# A nanobody against a Desulfatibacillum lumazine-binding protein

The binder covers a surface of the Desulfatibacillum lumazine-binding protein where a helix, rich in charged and polar side chains, lies beside an exposed strand and a neighbouring loop. All structures and binding effects described here come from computation rather than experiment.

Target sequence: MADNAQDLEMIKETVQNYFDGMYYGDVARLEKAFHAEAFLFGHFHGKFSHMPASGFFKMVASAPSLESKGEPFDMEILTIDVTGQVAAVKVRDVYMKMQFFDYLSLAKVDGEWKIVNKTYHHD

Starting nanobody: QVQLVESGGGSVQAGGSLRLSCVASGDTSKLKVMGWFRQAPGKEREGVAALNVRGGSTYYADSVKGRFTVSLDNAKNTVYLQMNSLKPEDTALYYCAADSYYLSLLASGDSWPYWGQGTQVTVSA

Numbering is sequential along each chain, not by an antibody convention. The starting nanobody engages mainly through CDR3. Its Tyr102, Ser104 and Ala107 form backbone hydrogen bonds with target Ile77 and Leu78 in the strand, while its Asp99, Tyr101 and Ser111 meet the helix. Each variant is compared with the parent sequence, the best design up to that point. All substitutions are in the binder.

1. Arg54Leu/Tyr101Trp/Asp110Asn ranks far lower and cannot be placed reliably on the target. In the parent, CDR2 residue Arg54 rests against target Phe73. In CDR3, Tyr101 lies along target Lys12, Glu13 and Gln16 and hydrogen-bonds to Glu13, while Asp110 only grazes target Leu8. This variant cannot show which substitution is responsible.

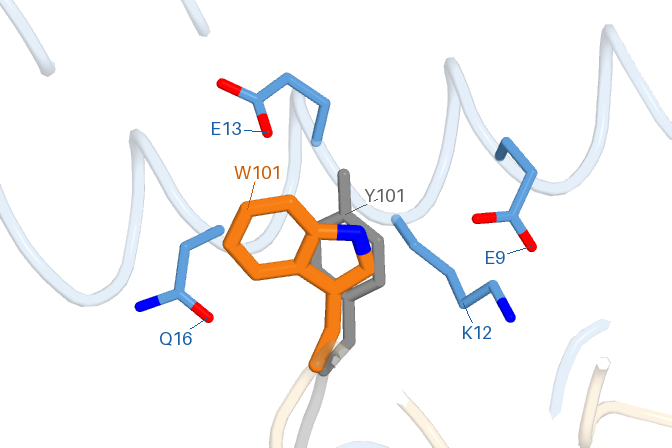
Tyr101Trp overlaid on the parent's pose near target Glu9, Lys12, Glu13 and Gln16, with the old side chain gray, the new one orange and target residues blue. Here and below, any dashes link polar atoms that lie close in one sampled model; the text follows the consensus of the predictions, so the two can differ.

2. Leu106Phe/Ala107Arg/Ser111Val also falls far behind in the prediction, with no dependable binding mode. In the parent's CDR3, Leu106 brushes target Leu78, Ala107 pairs with that residue's backbone, and Ser111 makes a backbone hydrogen bond to target Lys12. Larger side chains may crowd the strand, but their effects are not separated.

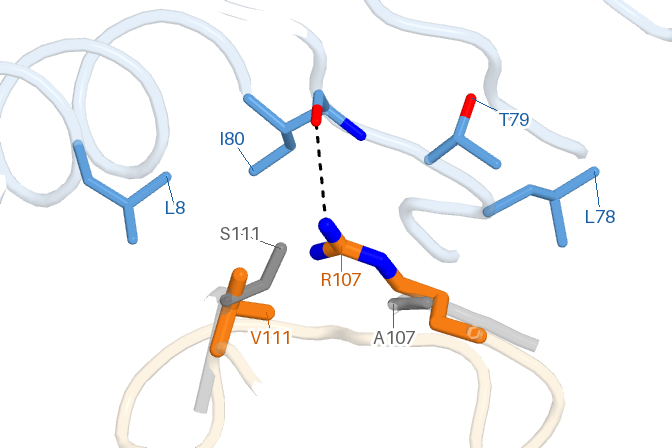
Ser111Val and Ala107Arg near target Leu8, Leu78, Thr79 and Ile80.

3. Arg54Trp brings a large predicted loss. Arg54's contact with target Phe73 gives way to an uncertain pose. An aromatic partner might seem to suit phenylalanine, but the rigid indole may be too bulky for this part of CDR2.

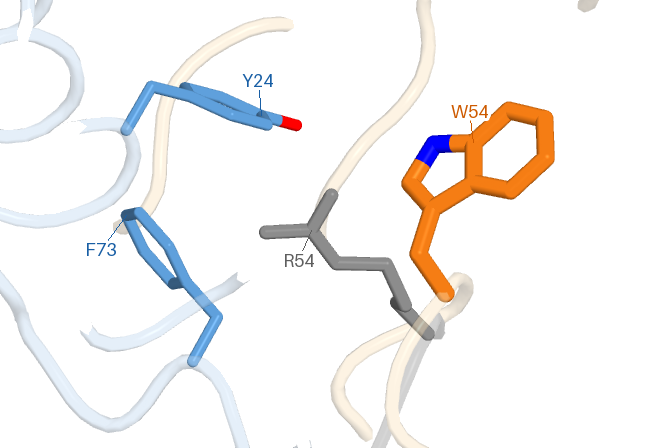
Arg54Trp near target Tyr24 and Phe73.

4. Ser111Leu ranks higher and becomes the parent sequence. Leucine keeps serine's backbone hydrogen bond to target Lys12 and adds contact with target Leu8 and Ile80. Covering this hydrophobic patch between helix and strand is the likely benefit. Binder Tyr101 also gains contact and a hydrogen bond with target Glu9, and binder Asp99 no longer sits close to that like charge.

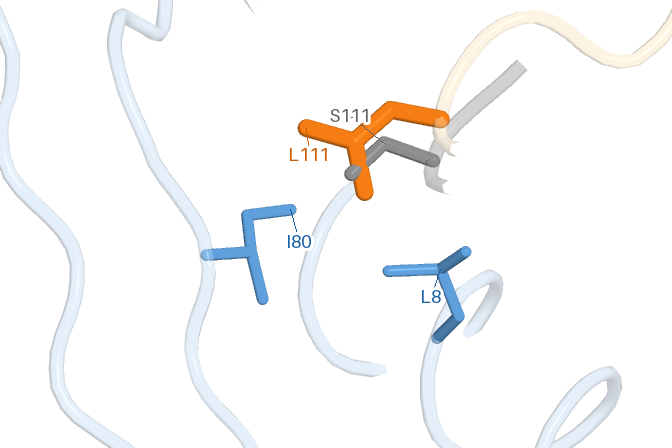
Ser111Leu beside target Leu8 and Ile80.

5. With Lys30Ser/Tyr102Asp/Gly109Ala, predicted affinity falls sharply and the pose is undefined. Neither Lys30 in CDR1 nor Gly109 in CDR3 has a steady target contact in the parent, whereas Tyr102 lies against target Phe73 and pairs with the Ile77 backbone. A negative charge beside Phe73 could be costly, though the other substitutions may disturb the loops.

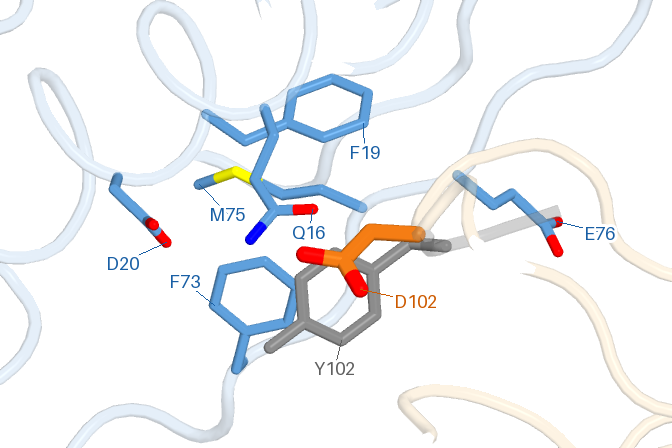
Tyr102Asp overlaid on the parent's pose near target Gln16, Phe19, Asp20, Phe73, Met75 and Glu76.

6. Tyr101Trp alone ranks far lower. Tyrosine lies across target Glu9, Lys12, Glu13 and Gln16 and hydrogen-bonds to both glutamates, but tryptophan yields no trustworthy placement. The larger ring probably fits this helix face poorly, which could also account for variant 1.

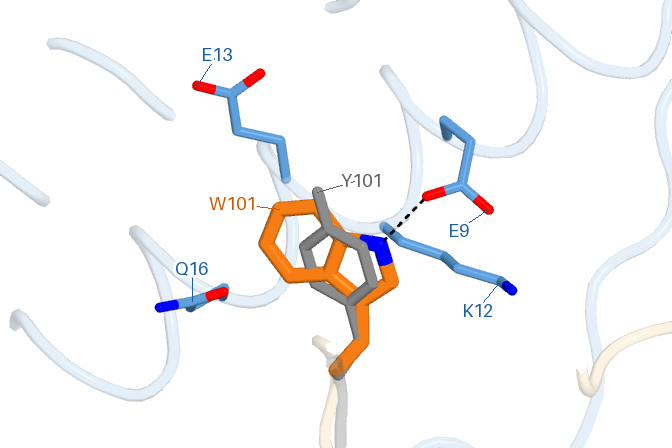
Tyr101Trp near target Glu9, Lys12, Glu13 and Gln16.

7. Asp110Tyr leaves the ranking about the same and is not retained. Aspartate has no steady contact in this parent, while tyrosine reaches target Leu8 and hydrogen-bonds to the Ile80 backbone. Binder Tyr101 meanwhile loses its hydrogen bond to target Glu9, so the changes may offset each other.

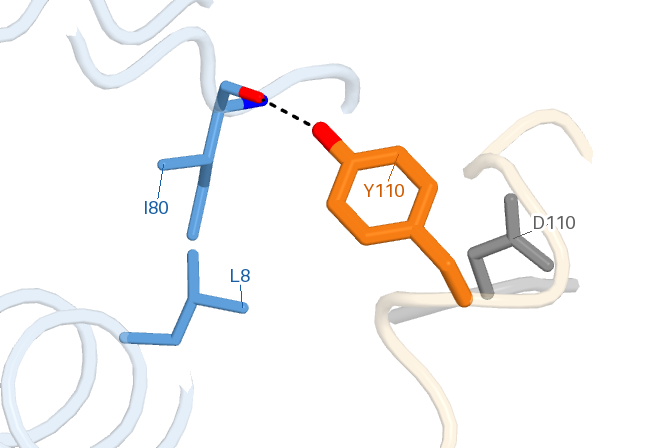
Asp110Tyr beside target Leu8 and Ile80.

8. Tyr101Asp is expected to hurt greatly, and the complex no longer settles into a reliable pose. The substitution removes the ring that covers the helix and puts a carboxylate where tyrosine bonded to target Glu9 and Glu13. Lost packing and charge repulsion are both plausible causes.

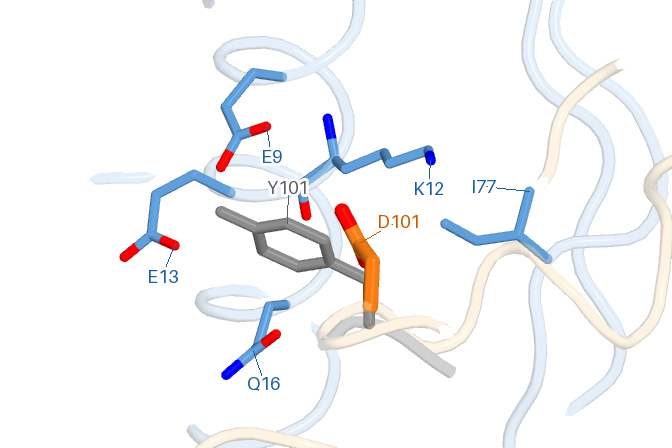
Tyr101Asp overlaid on the parent's pose near target Glu9, Lys12, Glu13, Gln16 and Ile77.

9. Tyr102Asn comes out ahead in the prediction and is carried forward. Asparagine preserves the contact with target Phe73 and the backbone pairing with Ile77. It also reaches target Phe19 and bonds to Gln16 through both side chain and backbone, suggesting that a small neutral amide suits this partly polar site. Binder Lys32 gains contact with Gln16, although Tyr101 loses its bond to target Glu13 and Asp99 again approaches target Glu9.

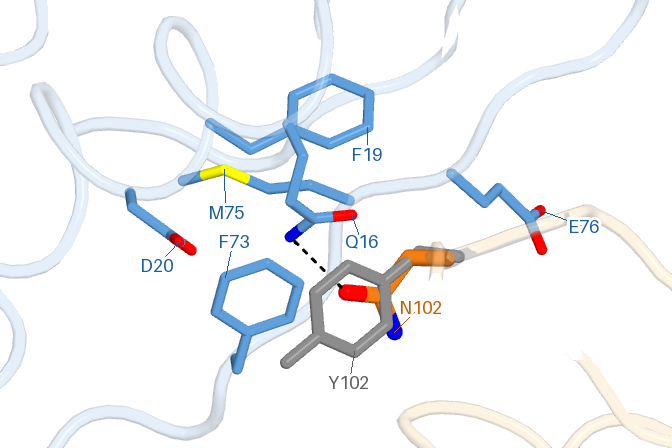
Tyr102Asn among target Gln16, Phe19, Asp20, Phe73, Met75 and Glu76.

10. Tyr101Thr/Asn102Asp/Ser104Asn produces a large predicted loss, with no credible placement. It removes the ring from the helix and charges the side chain that bonded to target Gln16. It also enlarges Ser104, which hydrogen-bonds to target Glu76, contacts Leu78 and pairs with the Ile77 backbone. Asp102 is shared with variant 5, but neither variant isolates it.

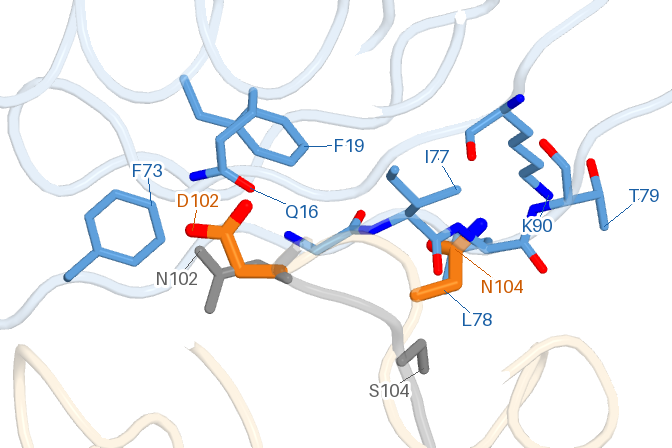
Asn102Asp and Ser104Asn overlaid on the parent's pose near target Gln16, Phe19, Phe73, Glu76, Ile77, Leu78, Thr79 and Lys90.

11. Arg54Gln is roughly neutral in the prediction, so the parent sequence stands. Arginine hydrogen-bonds to target Tyr24 in this parent, whereas glutamine makes no lasting contact. Binder Asp99 also moves away from target Glu9. Arginine thus appears dispensable, and the loss in variant 3 more likely reflects what tryptophan adds.

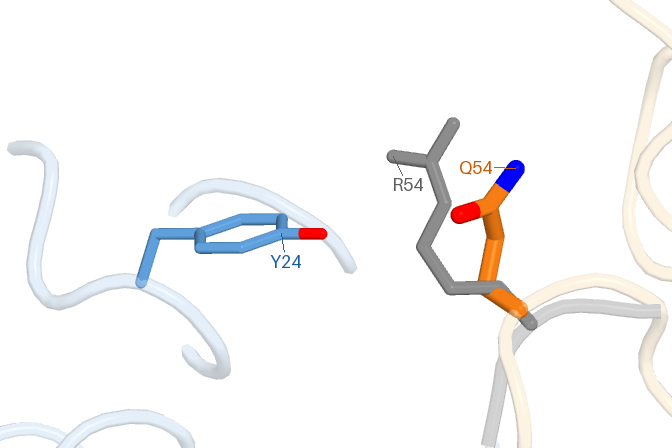
Arg54Gln near target Tyr24.

12. Predicted affinity rises with Asn52Arg/Gly55Ser/Tyr101Phe, the new parent sequence. In CDR2, position 52 trades a hydrogen bond to the target Phe73 backbone for a salt bridge with Glu76, and position 55 remains without steady contact. Phe101 keeps tyrosine's helix contacts and adds target Glu9, suggesting that the hydroxyl is unnecessary. Binder Leu111 gains target Thr79, and Asp99 sits clear of Glu9. Binder Lys32 and Tyr59 lose their contacts with target Gln16 and Asp74, respectively. The gain cannot be assigned to one substitution.

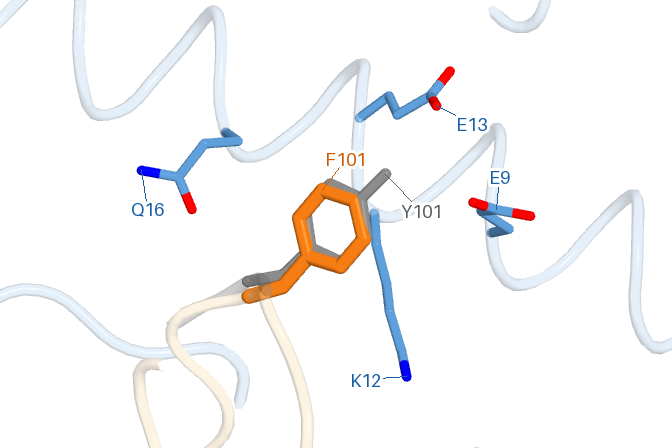
Tyr101Phe against target Glu9, Lys12, Glu13 and Gln16.

13. Arg52Val ranks lower. Short, uncharged valine gives up the salt bridge with target Glu76 and finds no steady partner, and binder Leu111 loses target Thr79. Binder Lys32, Arg54 and Tyr59 regain contacts with target Gln16, Tyr24 and Asp74, respectively, but apparently do not compensate. This supports a contribution from the salt bridge.

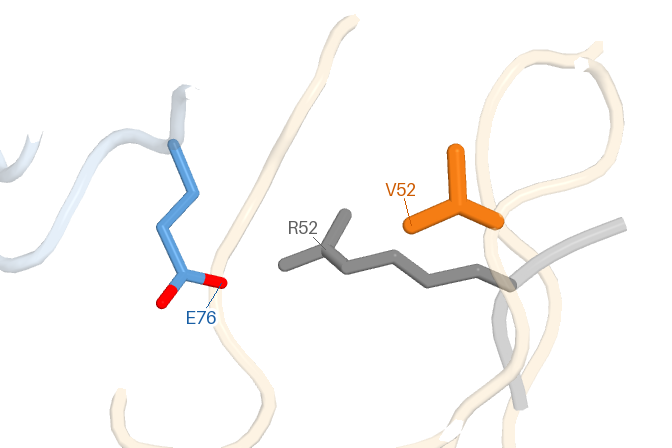
Arg52Val near target Glu76.

14. Asp99Leu comes out far behind in the prediction and leaves the binding mode unresolved. Asp99, in CDR3, forms a salt bridge with target Lys12 that leucine cannot replace. That charge pair probably helps anchor the loop to the helix.

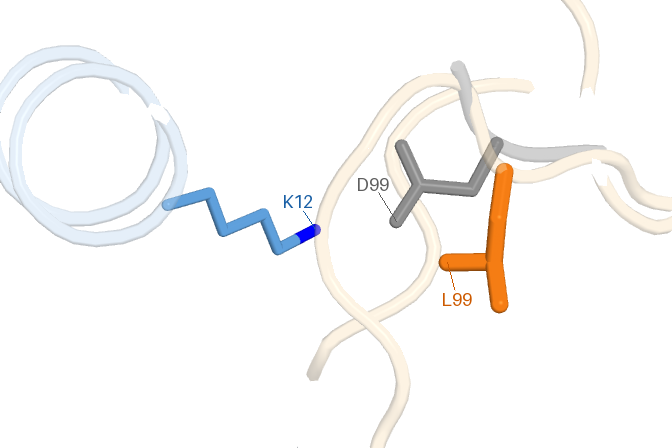
Asp99Leu overlaid on the parent's pose near target Lys12.

15. Pro113Gly gives a predicted gain and is retained. Proline at this CDR3 position only skims target Lys12, and glycine lightly touches Glu9 and Lys12. Binder Asn102 recovers its backbone hydrogen bond to target Gln16, while Phe101 loses contact with Glu9 and Asp99 moves back toward it. These contacts do not clearly explain the gain, though a freer backbone may let the loop settle better.

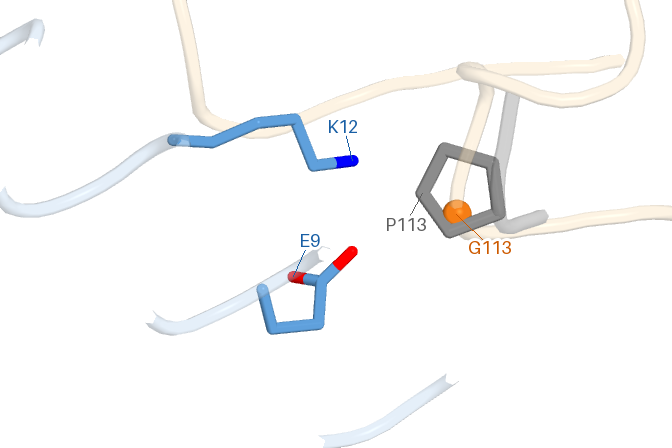
Pro113Gly near target Glu9 and Lys12.

Variant 15 is the best design overall. It carries Asn52Arg/Gly55Ser/Tyr101Phe/Tyr102Asn/Ser111Leu/Pro113Gly, ranks far higher than the starting nanobody and has a confidently predicted interface.

Final nanobody: QVQLVESGGGSVQAGGSLRLSCVASGDTSKLKVMGWFRQAPGKEREGVAALRVRSGSTYYADSVKGRFTVSLDNAKNTVYLQMNSLKPEDTALYYCAADSFNLSLLASGDLWGYWGQGTQVTVSA

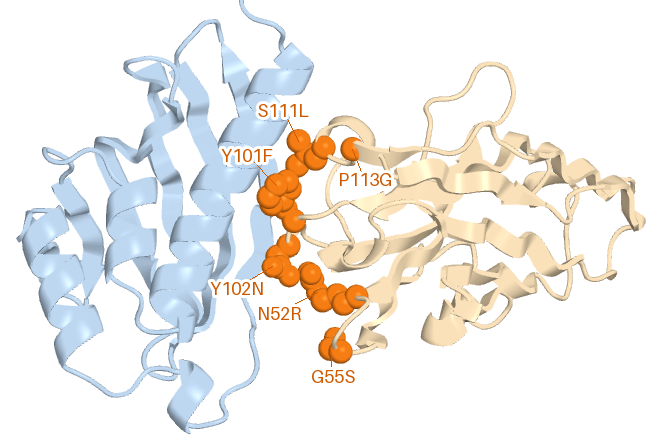
The final complex, with the target pale blue, the binder pale orange and side chains that differ from the start as orange spheres.

For this target, the predictions favor a CDR3 that spans helix and strand. Binder residues 102 and 104 pair with the backbone of target Ile77, while binder Leu103 rests against that residue. Along the helix, the favored choices are an acid at binder position 99 for target Lys12, a phenylalanine or tyrosine ring at 101, and a small neutral amide at 102 for target Gln16. Leucine at binder position 111 covers target Leu8, Thr79 and Ile80, arginine at 52 pairs with target Glu76, and glycine is preferred to proline at 113.

The predictions disfavor tryptophan at binder positions 54 and 101, aspartate at 101, and hydrophobic replacements that remove the salt bridges at 52 and 99. Aspartate at 102 and larger residues at 104, 106 and 107 are suspect, but appear only in combination with other substitutions.